The target is an OB domain-containing protein from a marine sediment metagenome. Its binding site is made mostly of loops, with several strand residues and a small helical contribution.

Target sequence: MVYQEVNPTTWTYEKEGDFVEGILIRVQSDIGINKAMLYTIETLEGVKDVWGATILDDRMALINVGDKIKITYKGKAKEAKKGKNPAKIFKVEVDKEPIPSTADQ

The starting design is a 72-residue minibinder: SDPIVDSLKDSLPDGMPVEALEALVAVARADPEGDGEKALKTIAKKYDVAEMMIRSMFRIVKRKIAKRAAAQ

The two are predicted to dock like this:
């Protein structure tokens, strides 16, 4: 066994369906003049940093540090008004304990 | 178009323009051995982007450039 230095890498995505999943271990806010968010996720492949985006931040507001989550890139919005780039779309899922079906109880 | 830029433009943090990414790629190609620190501070100031964000993206840019060079 060889010890390796653990440094977060930034999650990058190119295509709809690209994802990162693991435990949300840190949320940093108010980074720079743009008040950017940075989410740190412990994954099986190592620690990943995820930079915020408008839609992602809205979804992540519902997530607590310690939650097991999956963030999936869903592509860019169809419409790009105001001379700006289309918004990046994300799906955020949280792993919850199963809720027993009433029929199965 | 630059393949490094194309591969990263969808992953740009909000508030970082593609022009800043292009500048980072130019810095990495011009001085592959350097940390680019002075140039990174200039880019951060020019585009009004947090230095932390600029350094984060610069590391990725260098990694992708090195990966493509190794594949050739």
């Amino acid at each position: 066994m060889v010890y390796q230095e653990v440094n977060p890498t930034t999650w990058t995505y190119e295509k709809e369906g690209d994802f990162v999943e693991g435990i949300l271990i840190r949320v940093q806010s108010d980074i720079g003049i743009n008040k950017a968010m940075l989410y740190t996720i412990e994954t099986l492949e190592g620690v990943k940093d995820v930079w915020g985006a408008t839609i992602l931040d809205d979804r992540m507001a519902l997530i607590n540090v310690g939650d097991k989550i999956k963030i999936t890139y869903k592509g860019k919005a169809k419409e790009a008004k105001k001379g700006k780039n289309p918004a990046k779309i994300f799906k955020v899922e949280v792993d919850k304990e199963p809720i027993p079906s009433t029929a199965d109880q | 178009s630059d393949p490094i830029v194309d591969s990263l433009k969808d992953s740009l943090p909000d508030g970082m323009p593609v022009e800043a990414l292009e500048a980072l790629v130019a810095v990495a190609r011009a001085d592959p051995e350097g940390d680019g620190e002075k140039a990174l501070k200039t880019i951060a100031k020019k585009y009004d982007v947090a230095e932390m964000m600029i350094r984060s993206m610069f590391r990725i840019v260098k990694r992708k450039i090195a990966k493509r060079a190794a594949a050739q």

Every structure and every effect on binding described here is computed, not measured.

At the outset, the binder's helix 1 lies against Thr12, Tyr13 and Lys76 of the target, and the loop after it reaches target Trp51, Ala53, Thr54 and Lys88. From helix 4, the binder's Met52, Met53 and Ser56 gather around the same tryptophan. Further along that helix, Ile60 rests on target Thr10 and Thr12, and Lys64 forms a salt bridge with target Glu14. Each trial makes one or more mutations in the best binder so far, the incumbent, and is judged against it.

What happens when K9Y puts an aromatic ring in place of a lysine on helix 1? Predicted binding is improved, and this variant becomes the incumbent. The binder's Lys9 has no lasting contact with the target, and Tyr9 only grazes target Lys76 and Asn85. Removing a positive charge near Lys76 may ease repulsion, but such faint contacts do not establish a cause.

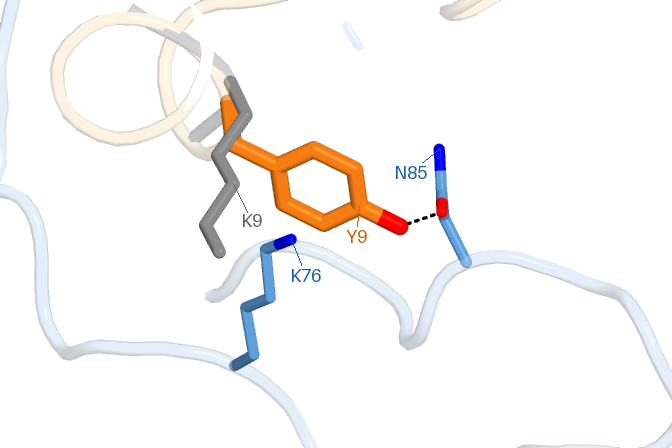
K9Y is shown with target Lys76 and Asn85, with the old side chain in gray, the new one in orange and target residues in blue. These views use one predicted model apiece and draw its polar contacts as dashes; some don't hold up in repeat predictions, and the text doesn't count them.

How does the design respond to I4V, which shortens a side chain on helix 1 by one carbon? Predicted binding is essentially unchanged, so the incumbent stays. Neither Ile4 nor Val4 makes steady contact with the target. Elsewhere, the salt bridge from binder Asp14 to target Lys88 disappears, which suggests that the interface depends little on it.

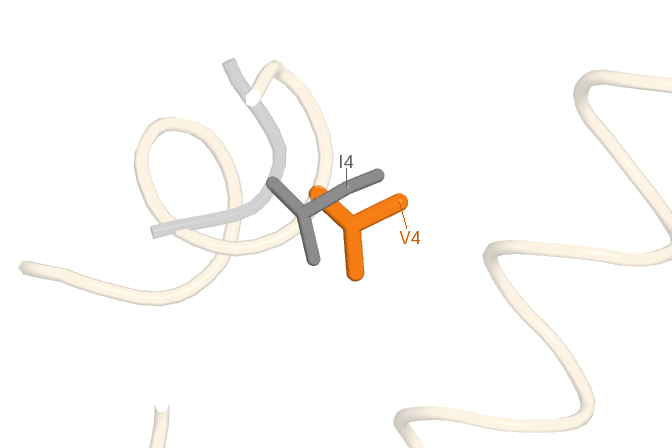
I4V is shown with no target residue near enough to be drawn.

What comes of S11L, trading a small hydroxyl group on helix 1 for a branched hydrocarbon? It is predicted to be very harmful and is dropped. The binder's Ser11 fits against target Thr12 and Tyr13 and hydrogen-bonds to the backbone of Tyr13. With leucine, the binder cannot be placed reliably on the target. Leucine's side chain cannot form that bond and needs more room, so this spot probably calls for something small and polar.

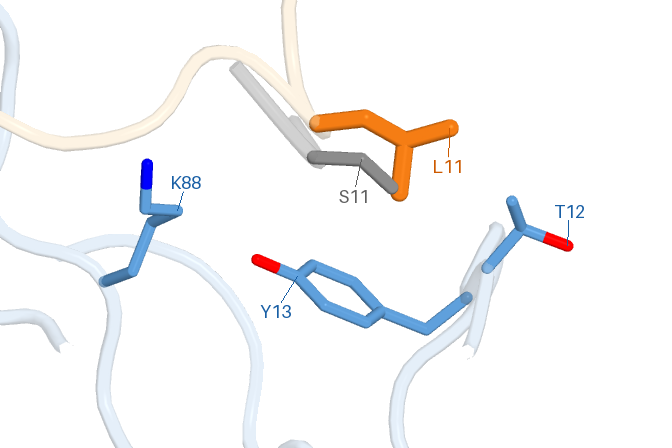
S11L is shown with target Thr12, Tyr13 and Lys88.

Suppose helix 4 takes two mutations together, S56G+R59N: what follows? Predicted binding is greatly improved, and both mutations enter the incumbent. The binder's Ser56 hydrogen-bonds to target Thr10 and Trp51 and sits against the tryptophan, whereas Gly56 just brushes Thr10. Binder Arg59 skims target Asn7 and Pro8, while Asn59 has no steady partner.

Elsewhere, binder Asp14 loses its contacts with target Ala53 and Lys88, and binder Met52 parts from target Leu38. These losses do not explain the gain. Smaller side chains might let the helix settle more comfortably, but this trial alone cannot assign the credit to either mutation.

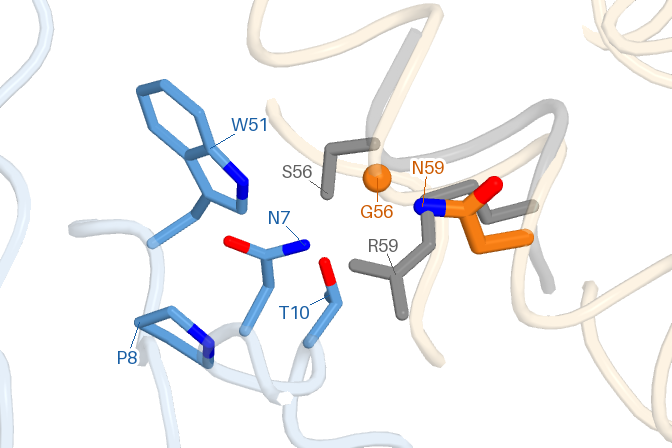
S56G+R59N is shown with target Asn7, Pro8, Thr10 and Trp51.

What about D10E+L12G, which lengthens an acid on helix 1 and removes a side chain from the following loop? The variant is far inferior by the score and is set aside. In the incumbent, binder Asp10 lies against target Tyr13, Tyr73 and Lys76, with a hydrogen bond to Tyr73 and a salt bridge to Lys76. The backbones of binder Asp10 and Leu12 both hydrogen-bond to target Lys88.

The variant has no dependable bound arrangement. Glutamate keeps the charge but may overshoot these partners, and glycine may loosen the backbone that holds Lys88. Either or both could be responsible.

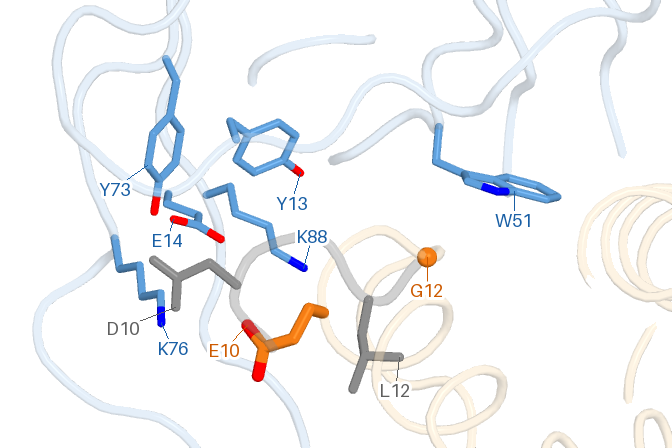
D10E+L12G is shown with target Tyr13, Glu14, Trp51, Tyr73, Lys76 and Lys88.

What does G56S do, restoring the serine while the binder keeps Asn59? Predicted binding is reduced, so Gly56 stays. Where glycine scarcely meets target Thr10, serine regains its hydrogen bonds to Thr10 and Trp51 and its packing on the ring. Meanwhile binder Ser11 gains a bond to the backbone of target Tyr13 but stops packing against that residue.

This isolates a benefit of glycine in the current incumbent, although the contacts do not say why. More hydrogen bonds need not mean better predicted binding, since polar groups must give up water to form them.

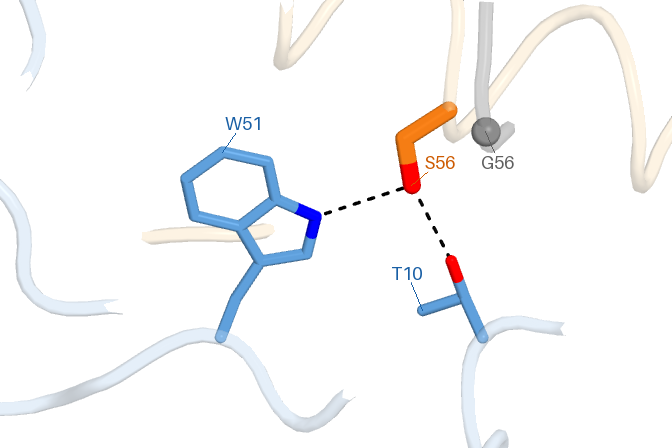
G56S is shown with target Thr10 and Trp51.

One turn along helix 4, what is the effect of I60A? This mutation is predicted to be helpful and is carried forward. The binder's Ile60 presses against target Thr12, which Ala60 hardly reaches, but new hydrogen bonds appear around it. Binder Ser11 bonds to the backbone of target Tyr13, the backbone of binder Gly56 to target Thr10, and binder Arg63 to the backbone of Thr10. A reasonable inference is that the bulky isoleucine holds this target loop slightly away, and alanine lets it approach.

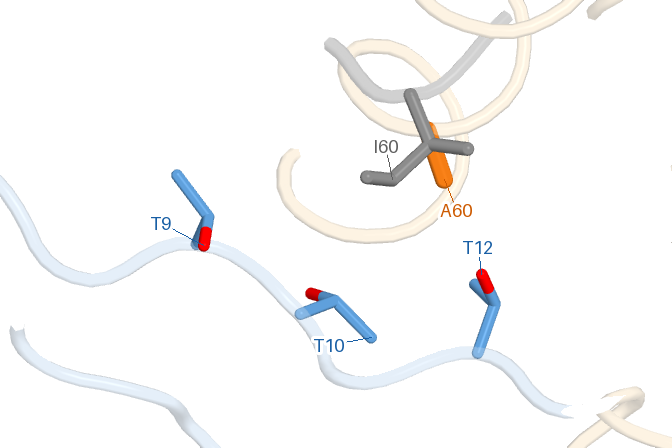
I60A is shown with target Thr9, Thr10 and Thr12.

Back at helix 1 and its loop, how does Y9R+L12Y fare? Predicted binding is sharply reduced, and the incumbent stands. Binder Arg9 gives up the light touch of Tyr9 on target Lys76. Binder Tyr12 keeps the backbone bond that Leu12 makes to target Lys88, and binder Ser7 gains contact with target Glu14.

Such modest shifts do not account for so large a loss. Arginine returns a positive charge to the neighborhood of Lys76, and tyrosine may fit the binder's loop poorly, but the two effects cannot be separated here.

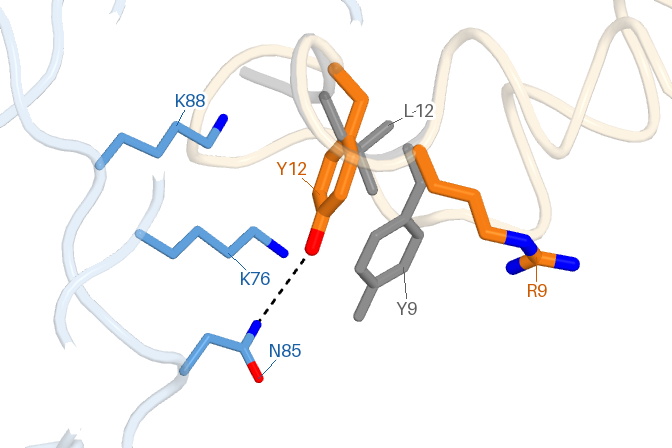
Y9R+L12Y is shown with target Lys76, Asn85 and Lys88.

With Ala60 now in the binder, what should we expect from G56S+K67E on helix 4? The pair is predicted to be harmless, but brings no gain and is not adopted. Ser56 retains the backbone bond of Gly56 to target Thr10, adds side-chain bonds to Thr10 and Trp51, and leans on the tryptophan. Binder position 67 stays clear of the target with either charge, while binder Lys64 loses its salt bridge to target Glu14. Both mutations could be neutral, or their effects could cancel.

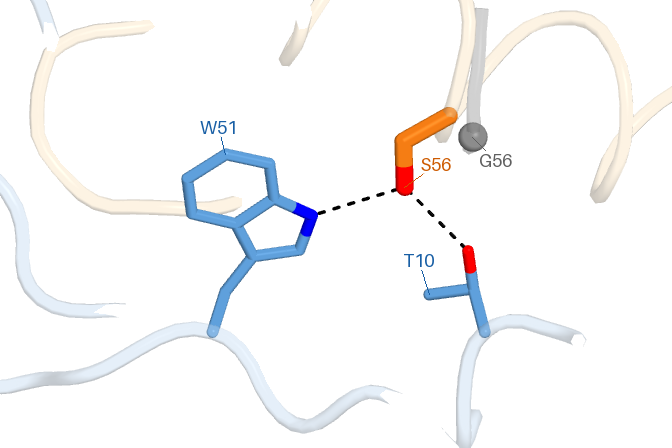
G56S is shown beside target Thr10 and Trp51.

Where does M53K+A60V lead, with a new charge at one point on helix 4 and a branched side chain at another? Predicted binding is severely reduced, and neither mutation is kept. In the incumbent, Met53 rests on target Trp51 and Ala60 lightly meets target Thr12; for the variant, no trustworthy placement emerges. Lysine may bury a charge in a hydrophobic contact, and valine may bring back the crowding suspected with isoleucine. Their shares of the loss are unknown.

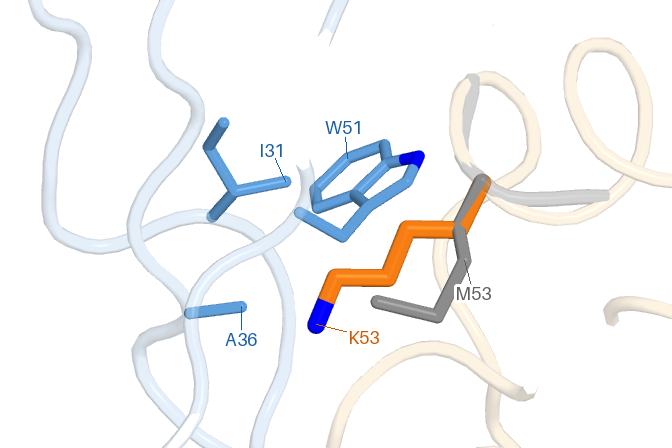
M53K is shown with target Ile31, Ala36 and Trp51, with the variant laid onto the earlier design's pose.

And what if G56S is made alone in this same incumbent? Predicted binding is about unchanged, and glycine is retained. Serine again keeps the backbone bond to target Thr10 while adding hydrogen bonds to Thr10 and Trp51 and contact with the ring. The mutation that costs something beside binder Ile60 is thus tolerated beside Ala60. Perhaps these neighboring positions share limited space against the target, so that trimming one makes room at the other.

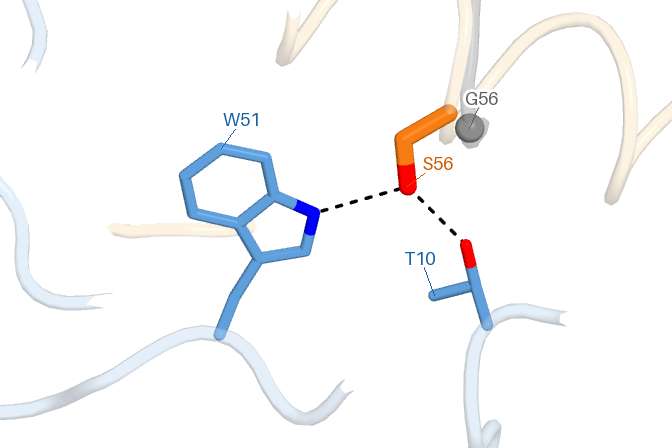
G56S is shown with target Thr10 and Trp51.

What results when D48K reverses a charge in the loop before helix 4? The reversal is predicted to be harmless, and the incumbent remains. Binder Asp48 lies against target Ile33, which Lys48 only skims. Neither forms a salt bridge with the target, so charge seems to matter little here.

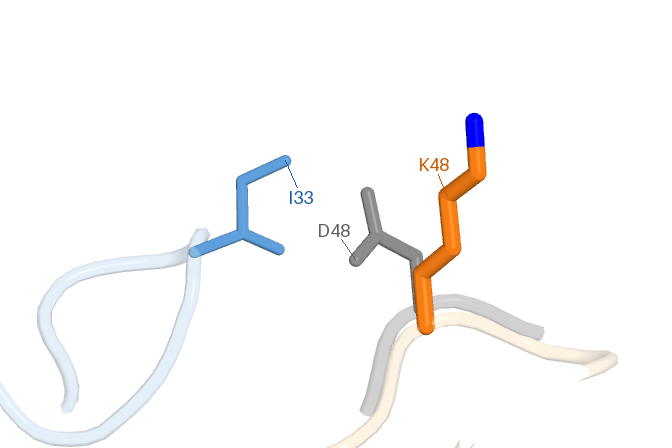
D48K is shown with target Ile33.

How does helix 1 take L8Q, an amide in place of a hydrocarbon? The mutation is predicted to be very harmful and is discarded. Binder Gln8 sits against target Thr12 as Leu8 does, and even adds a hydrogen bond to it. Binder Ser7 and Met57 gain contact with target Glu14 and Thr12, respectively, but target Tyr13 loses both the packing of binder Asp10 and the hydrogen bond from binder Ser11. Leucine may seat the helix against Tyr13 in a way that a polar replacement cannot.

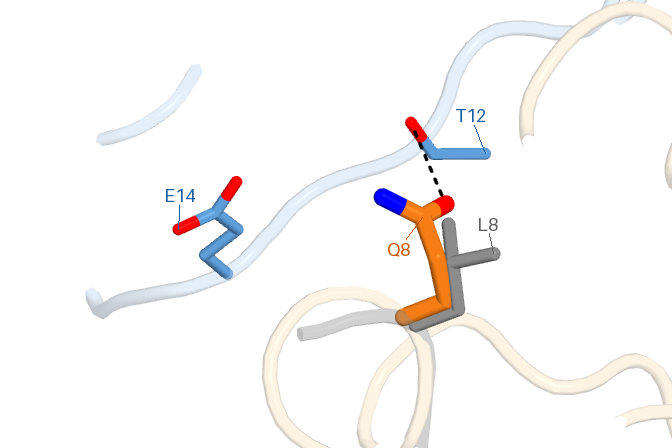
L8Q is shown with target Thr12 and Glu14.

What does M53I bring, exchanging one hydrophobic side chain on helix 4 for another? By the score it is far inferior, so the binder keeps Met53. Both residues lie against target Trp51, leaving the loss unexplained by contacts. Flexible, unbranched methionine may mold itself to the ring better than isoleucine, which branches next to the backbone.

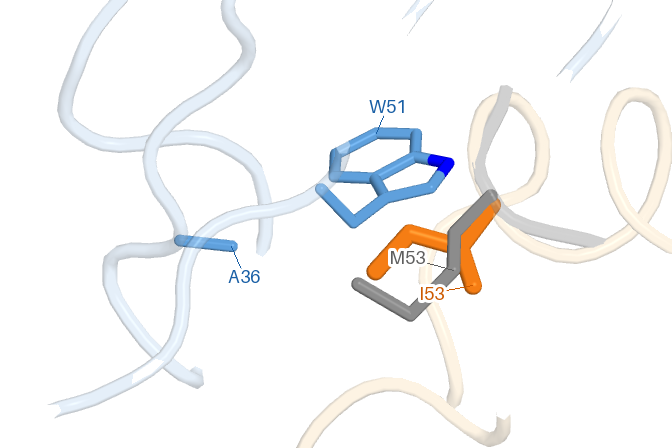
M53I is shown with target Ala36 and Trp51.

What follows when S7F places a phenyl ring on helix 1? Predicted binding is greatly reduced, and the binder's Ser7 stays. Serine and phenylalanine alike only graze target Tyr13 and Glu14, so the contacts offer no reason. A large hydrophobic ring left mostly exposed beside a charged residue may be a liability.

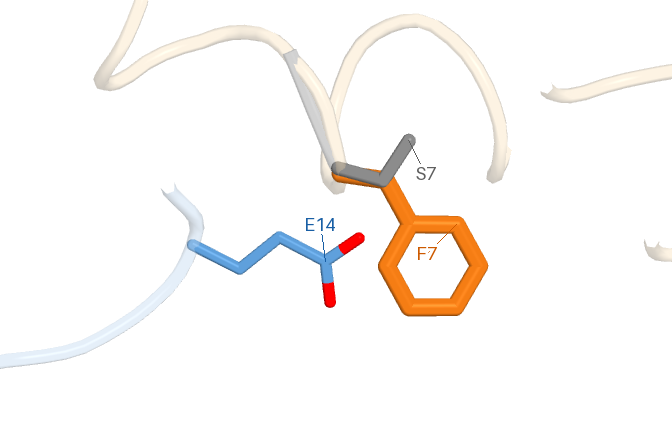
S7F is shown with target Glu14.

How does K67E behave by itself on helix 4? Predicted binding is essentially unchanged, and the mutation is not adopted. Neither Lys67 nor Glu67 of the binder holds on to any target residue. Since G56S alone is also neutral in this incumbent, their earlier pairing needs no cancellation to explain it.

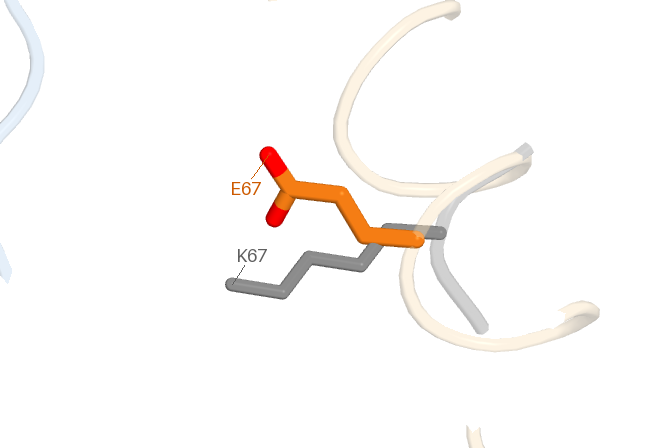
K67E is shown with no target residue near enough to be drawn.

The best design overall carries K9Y+S56G+R59N+I60A. Its predicted binding is greatly improved over the start, and its interface is modelled with confidence.

Final sequence: SDPIVDSLYDSLPDGMPVEALEALVAVARADPEGDGEKALKTIAKKYDVAEMMIRGMFNAVKRKIAKRAAAQ

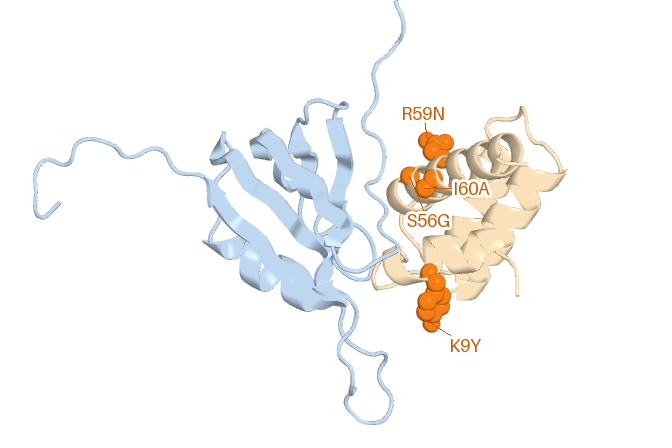
The final complex is shown with the target in pale blue, the binder in pale orange and the side chains that differ from the start as orange spheres.

So what does this target want from a binder? On helix 1, the predictions favor hydrophobic Leu8 against target Thr12, small polar Ser11 at the backbone of target Tyr13, and an uncharged tyrosine over lysine at binder position 9. The short acid of binder Asp10 engages target Tyr73 and Lys76, and its backbone joins that of binder Leu12 in holding target Lys88, though neither binder residue is tested alone. Target Trp51 is covered by the binder's hydrophobic Pro13, Met52 and Met53, with flexible methionine preferred at position 53.

Beside target Thr10 and Thr12, the predictions favor small residues on helix 4: alanine at position 60 and glycine at 56, with serine tolerated once Ala60 is present. Binder Arg63 and Lys64 supply polar contacts to the same target loop, while binder positions 4, 48 and 67 accept the mutations tried. The predictions argue against bulk at binder positions 7, 11 and 60, a polar amide at 8 and a branched side chain at 53, and against assuming that an extra hydrogen bond will make up for a poorer fit.